Biochemist: The target is the dATP/dGTP diphosphohydrolase N-terminal domain-containing protein from Flaumdravirus, possibly just one domain of it.

Target sequence: MYKVSDIEDTSNGKIYTVTDSGEGCLVLVSWADGAYGAGKTGYLRSTVESLVRSGRWKVVGDKTSDISITNFGTKADMGMYRPDIETRKVGKVPVHMAIDGFPLALFEVSKVMGWAADVKGYKLHDWRNLPDAGTALSSAGYRHMLENSLQKSQGLSATERVDHESGLIHLAHQAFNILAEMELVLGGKIA

Starting minibinder: SEEAKELFRINIQEFYNIVMPYLDDGMKAKDELRERLAQFRDKWGDQMSPEVLMLYNFMMGEAQ

The predicted pose of the binder on its target:
């Protein structure tokens, strides 16, 4: 049983659908059309209640529904989120969706970066100044890819396939090297 | 199957031994790497495990 409310943001006239199971602390806010098409994100129920209480959001329809809802009512539906009326502004790149969408992966990449700083003695962001960085970063990523495949052939599970030196999974090392290379390409530092 | 797992183990170990030195050298000897990858393809043909075939195609592209 779900409470479904159509909500108008009084500041811009946009319509959202809020779906509330009554369980947990999250409600689902969804929209049919935006700059990047249909979308959805989780909000704290208390945040939605505050927006309605303040008059920023206006309930324009209520109903009860037995609808199937994905990404609703679990902590996995929520990374870090912002209590604004639209999960992103029209015409803006949705940075928060990228950060909030990968909390486990980003945490693991952060462990790789911390290991490099704390154990290998690299200064913060030293990879930005590597000579021949494009080749260095891509080759390091490929090494972890090959090590991961070799360990897979030995019967190790994805979380057991770790780099010998760091004890961190090869996937996290690969992801760091891909992100670092992409950062330098987009910043004009490498081709 | 155990036969497929053994094939994968042998196939990936040989591939690893060919490629890893060139990654360690920063891919400076791409022409030599392409030649050794072609020899690997000729040896294994249709007997490459699916994962190694994917890796072969990827590394051959990077060695261009």

Structural biologist: All structures here are predicted, and every verdict on binding is computed from their interfaces rather than measured.

Biochemist: What happens with F15W and L23A together in the binder's first helix?

Structural biologist: The variant is predicted to bind more weakly. Originally, Phe15 rests against target Leu146, while Leu23 touches target Tyr142 and Arg143, with a backbone hydrogen bond to the arginine. The variant cannot be placed reliably. Tryptophan may crowd one spot or alanine underfill the other, but their effects are inseparable.

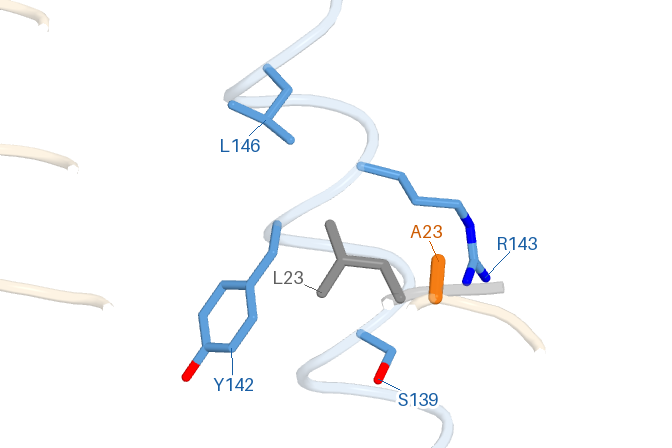
L23A, with the variant overlaid on the earlier pose, shows the old side chain in gray, the new in orange, and target Ser139, Tyr142, Arg143 and Leu146 in blue. Only one of the repeated predictions is pictured each time, with dashes for its possible hydrogen bonds; the discussion ignores those that don't recur across predictions.

Biochemist: What about F8Y, in the same helix?

Structural biologist: That gives a poorer predicted binder. Phe8 lies against target Lys152 and Ser153, and with tyrosine the binder's position becomes uncertain. Perhaps the added hydroxyl lacks room or a hydrogen-bonding partner.

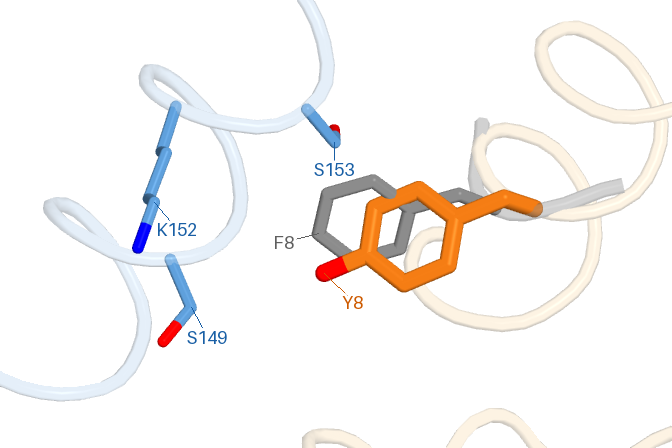
F8Y is shown with target Ser149, Lys152 and Ser153.

Biochemist: And E51L, in the third helix?

Structural biologist: It is predicted to be harmful. Glu51 forms a hydrogen bond with target Ser149 and a salt bridge with target Lys152. Leucine's side chain can make neither, which may be why no dependable binding arrangement emerges.

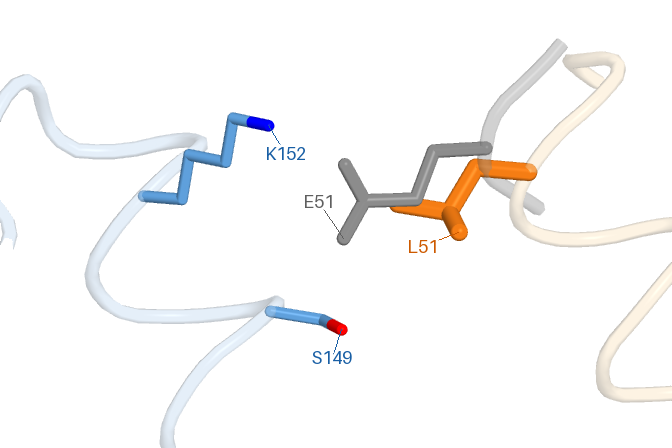
E51L appears beside target Ser149 and Lys152.

Biochemist: How does I12M fare in the first helix?

Structural biologist: It is predicted to bind much more tightly and becomes the incumbent. Ile12 touches target Ser149 and Leu150; methionine keeps both and reaches Ser153 too, although binder Phe15 loses contact with target Leu146. A longer, flexible, unbranched side chain probably follows this surface better.

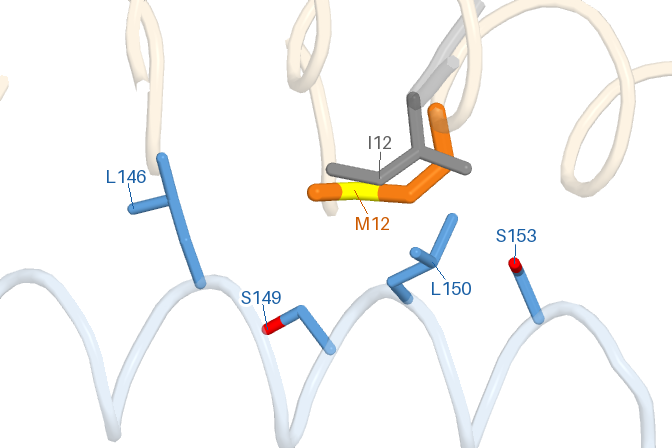
I12M is drawn with target Leu146, Ser149, Leu150 and Ser153.

Biochemist: With Met12 in place, what do Y16K and F58V do?

Structural biologist: Together they are predicted to destabilize the complex greatly. Tyr16, in the first helix, covers target Leu146, Glu147 and Leu150 and hydrogen-bonds to the glutamate. Phe58, in the third, meets target Tyr142 and Met145. The variant has no trustworthy placement. Lysine might pair with Glu147 but cannot offer a ring's broad surface, though this pair alone cannot assign blame.

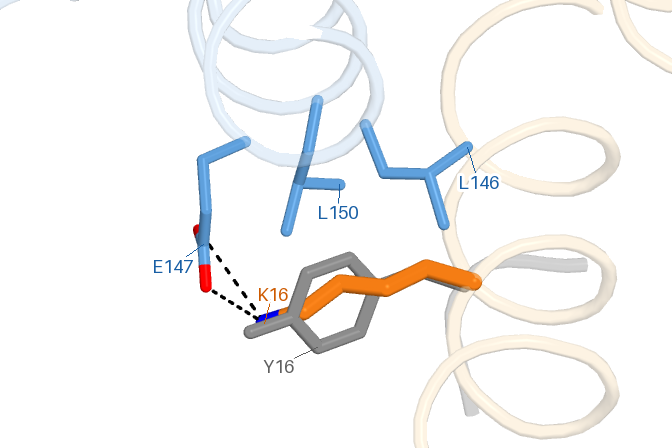
Y16K is shown near target Leu146, Glu147 and Leu150.

Biochemist: What comes of D25E with L55N?

Structural biologist: This is a better predicted binder, and both mutations carry forward. Binder position 25, in the first helix, has no consistent target contact with either residue. In the third helix, Leu55's contact with target Met145 gives way to a hydrogen bond from Asn55 to target Ser149. Binder Phe15 also regains target Leu146, and Met27 in the binder's loop picks up target Thr135 and Ser139. The hydrogen bond is a plausible cause, but neither mutation is tested alone.

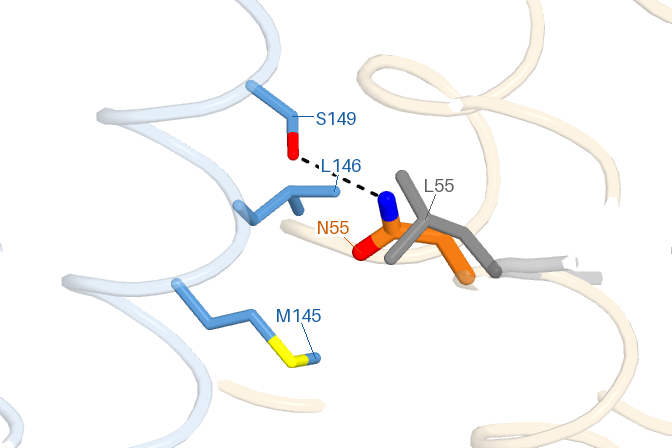
L55N appears with target Met145, Leu146 and Ser149.

Biochemist: And D31A, in the second helix?

Structural biologist: The variant is predicted to bind more weakly. Neither Asp31 nor Ala31 steadily touches the target, so direct contacts don't explain it. However, binder Met27 loses target Thr135, Ser139 and Tyr142, suggesting that the aspartate helps position the loop.

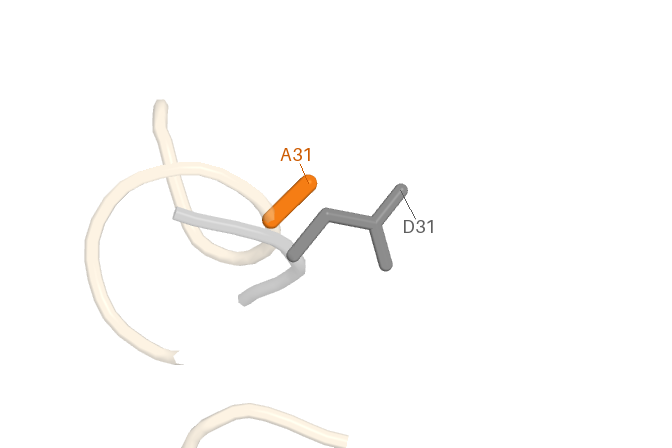
D31A is shown with no target residue close enough to draw.

Biochemist: What about Y16A with V19L, both in the first helix?

Structural biologist: The pair is predicted to be very harmful. Ala16 retains target Leu146 and Leu150 but loses the tyrosine's contact and hydrogen bond with Glu147. Leu19 only grazes target Leu146, which Val19 sits against, and the binder shifts. Either mutation could be responsible, though both variants that replace Tyr16 fare badly.

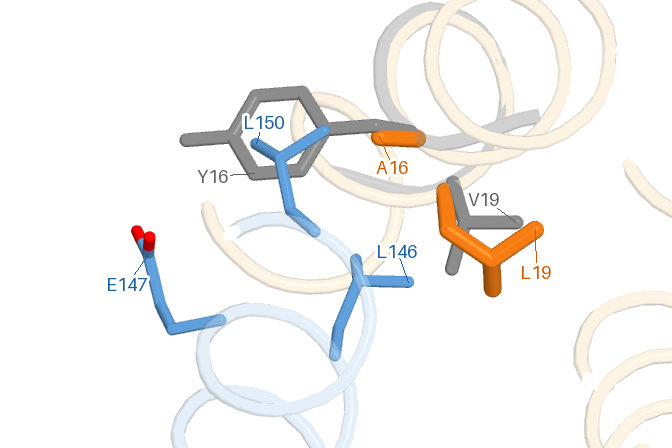
Y16A and V19L are drawn with target Leu146, Glu147 and Leu150.

Biochemist: What does F8P do?

Structural biologist: It makes a far poorer predicted binder. Phenylalanine's contacts with target Lys152 and Ser153 dwindle to a faint brush with Ser153. Proline removes the aromatic ring and, lacking a backbone amide hydrogen, may also distort the first helix.

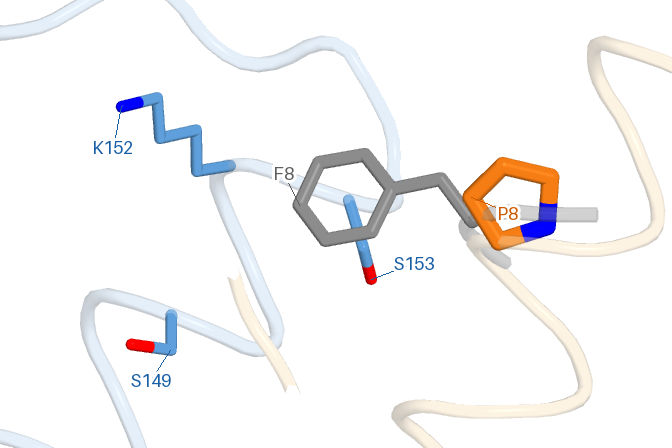
F8P is shown beside target Ser149, Lys152 and Ser153.

Biochemist: And N55S?

Structural biologist: That is predicted to destabilize the complex. Asn55's hydrogen bond to target Ser149 disappears, Ser55 finds no lasting contact, and the binder moves. Serine is polar but probably too short, which supports a role for asparagine's reach.

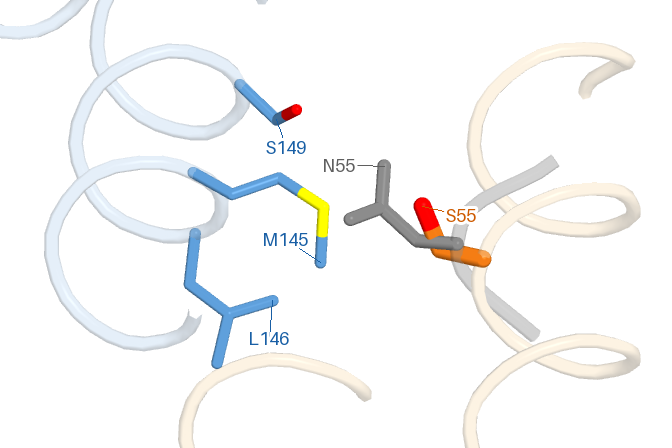
N55S appears near target Met145, Leu146 and Ser149.

Biochemist: How about M12I together with M59Q?

Structural biologist: This variant is predicted to bind much more weakly. In the incumbent, Met12 spans target Leu146, Ser149, Leu150 and Ser153, while Met59 in the third helix just skims target Met145. Afterwards, the binding arrangement is uncertain. Restoring isoleucine presumably surrenders the earlier gain, but the polar glutamine may contribute too.

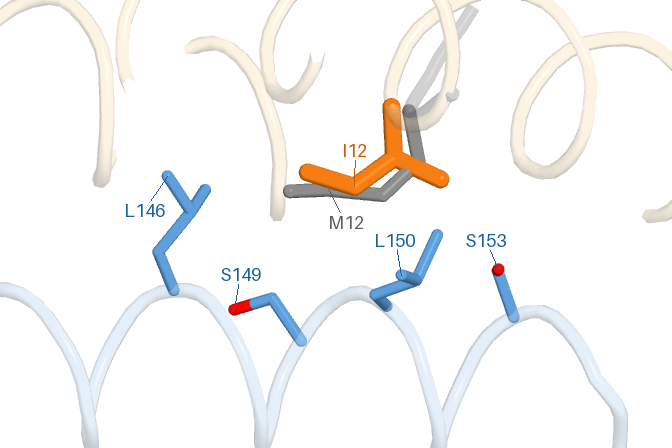
M12I is drawn with target Leu146, Ser149, Leu150 and Ser153.

Biochemist: And M12F with D24E?

Structural biologist: They are predicted to be strongly harmful. Met12 fits along the target's helix, and Asp24, late in the binder's first helix, forms a salt bridge with target Arg143. With no reliable placement, the new contacts are unknown. A rigid ring may fit poorly where methionine bends, or the longer glutamate may misalign the salt bridge.

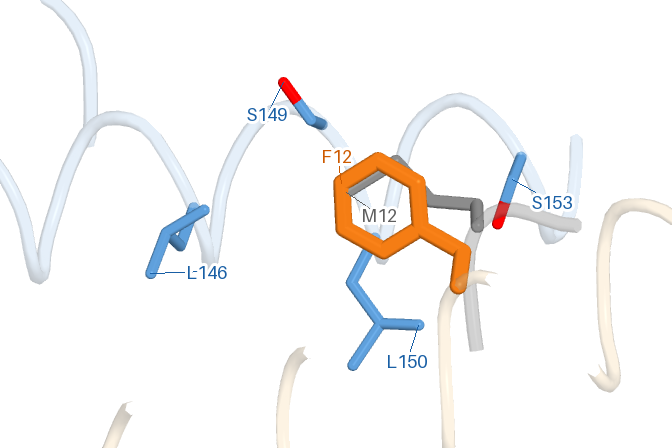
M12F is shown against target Leu146, Ser149, Leu150 and Ser153.

Biochemist: What happens with E51M and E62D, both in the third helix?

Structural biologist: The result is a much poorer predicted binder. Met51 still touches target Ser149 and Lys152, but without glutamate's hydrogen bond and salt bridge. Glu62 leans on target Tyr142 and hydrogen-bonds to it, whereas the shorter Asp62 makes no steady contact. Binder Met27 also loses target Thr135. The lost polar bonds probably matter, in unknown proportions.

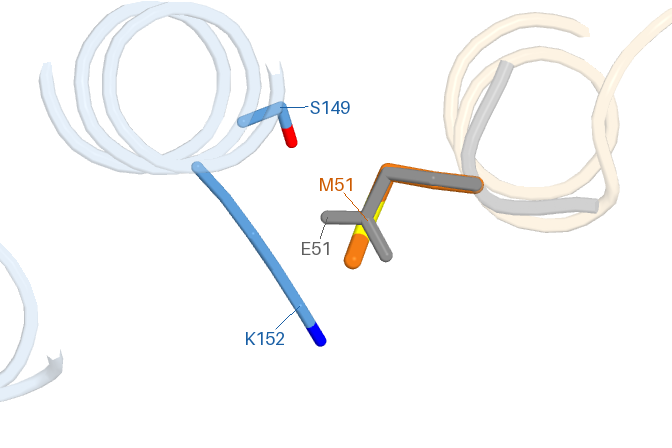
E51M appears with target Ser149 and Lys152.

Biochemist: What about F58V by itself?

Structural biologist: It is predicted to stabilize the complex and joins the incumbent. Valine keeps phenylalanine's contacts with target Tyr142 and Met145. Binder Asn55 and Met59 now settle against Met145, and binder Leu23 gains a backbone hydrogen bond to target Ser139, while binder Met20 loses target Glu147. The smaller side chain may let its neighbors approach more closely. This points to Y16K as the problem in the earlier pair, although the background differs.

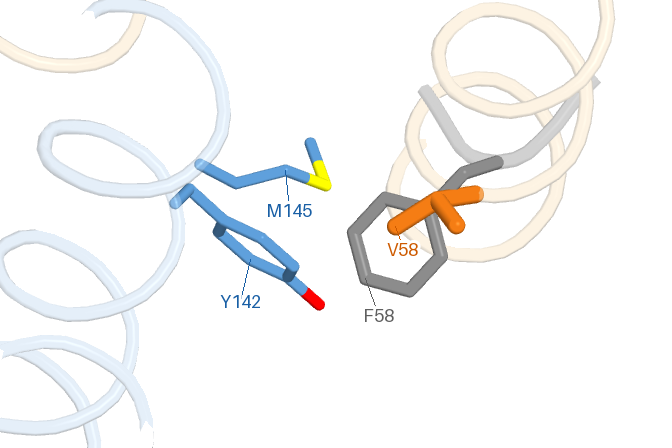
F58V is drawn beside target Tyr142 and Met145.

Biochemist: And M20V with L23F, in the first helix?

Structural biologist: That variant is predicted to bind far more weakly. Met20 lies against target Arg143 and Leu146, but Val20 scarcely reaches Leu146. Phe23 keeps target Tyr142 and Arg143 and rests on Ser139 and Leu146, but loses the backbone hydrogen bond to Ser139. Binder Met54 gains target Met145, while binder Met27 loses target Thr135, Ser138 and Ser139. Valine may leave a gap, or the ring may displace the loop.

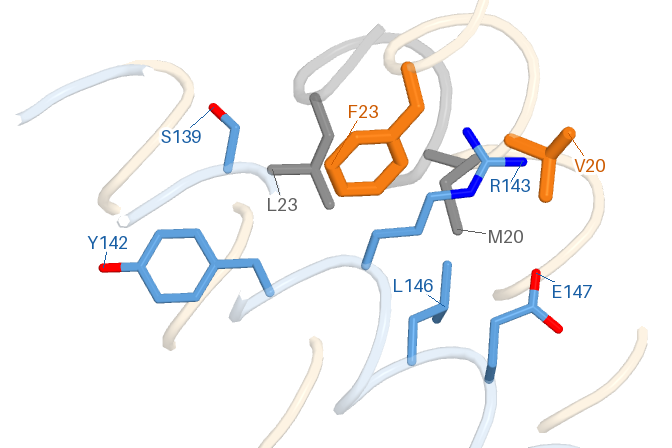
L23F and M20V are shown with target Ser139, Tyr142, Arg143, Leu146 and Glu147.

Biochemist: Which design is best overall?

Structural biologist: The one carrying I12M, D25E, L55N and F58V. It is predicted to bind much more tightly than the starting design, with a confidently modelled interface.

Final sequence: SEEAKELFRINMQEFYNIVMPYLDEGMKAKDELRERLAQFRDKWGDQMSPEVLMNYNVMMGEAQ

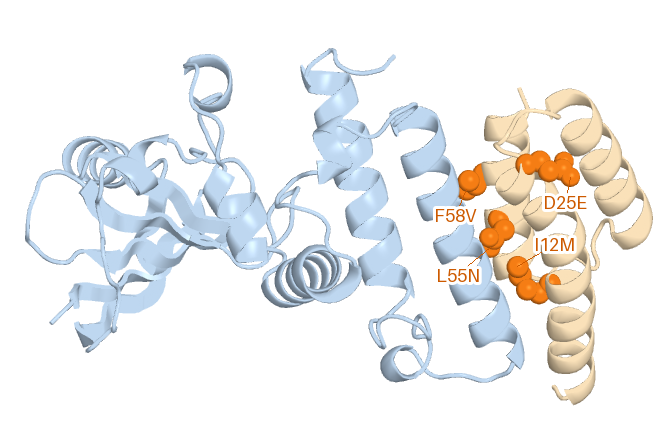
The final complex has the target in pale blue, the binder in pale orange, and side chains that differ from the start as orange spheres.

Biochemist: What does this target want from a binder?

Structural biologist: The predictions favor two helices and a loop covering the target's helical stretch from Thr135 to Ser153. The binder's first helix offers mainly hydrophobic side chains: Phe8 against target Lys152 and Ser153, flexible Met12 over Ser149, Leu150 and Ser153, and Phe15, Tyr16, Val19 and Met20 around Leu146. Binder Leu23 and Met27 cover the end near target Tyr142, where compact Val58 from the third helix is preferred to phenylalanine.

They also favor polar groups of suitable length: binder Glu51 for target Ser149 and Lys152, and binder Asn55 for Ser149. Binder Tyr16, Asp24 and Glu62 pair with target Glu147, Arg143 and Tyr142 respectively, though these three are only changed in combination.

The predictions argue against tyrosine or proline at binder position 8, hydrophobic replacements for Glu51, and shortening Asn55. Rings at binder positions 12 and 23 are suspect, on evidence from paired mutations. Even Asp31, away from the target, seems worth keeping, possibly because it holds Met27 in place.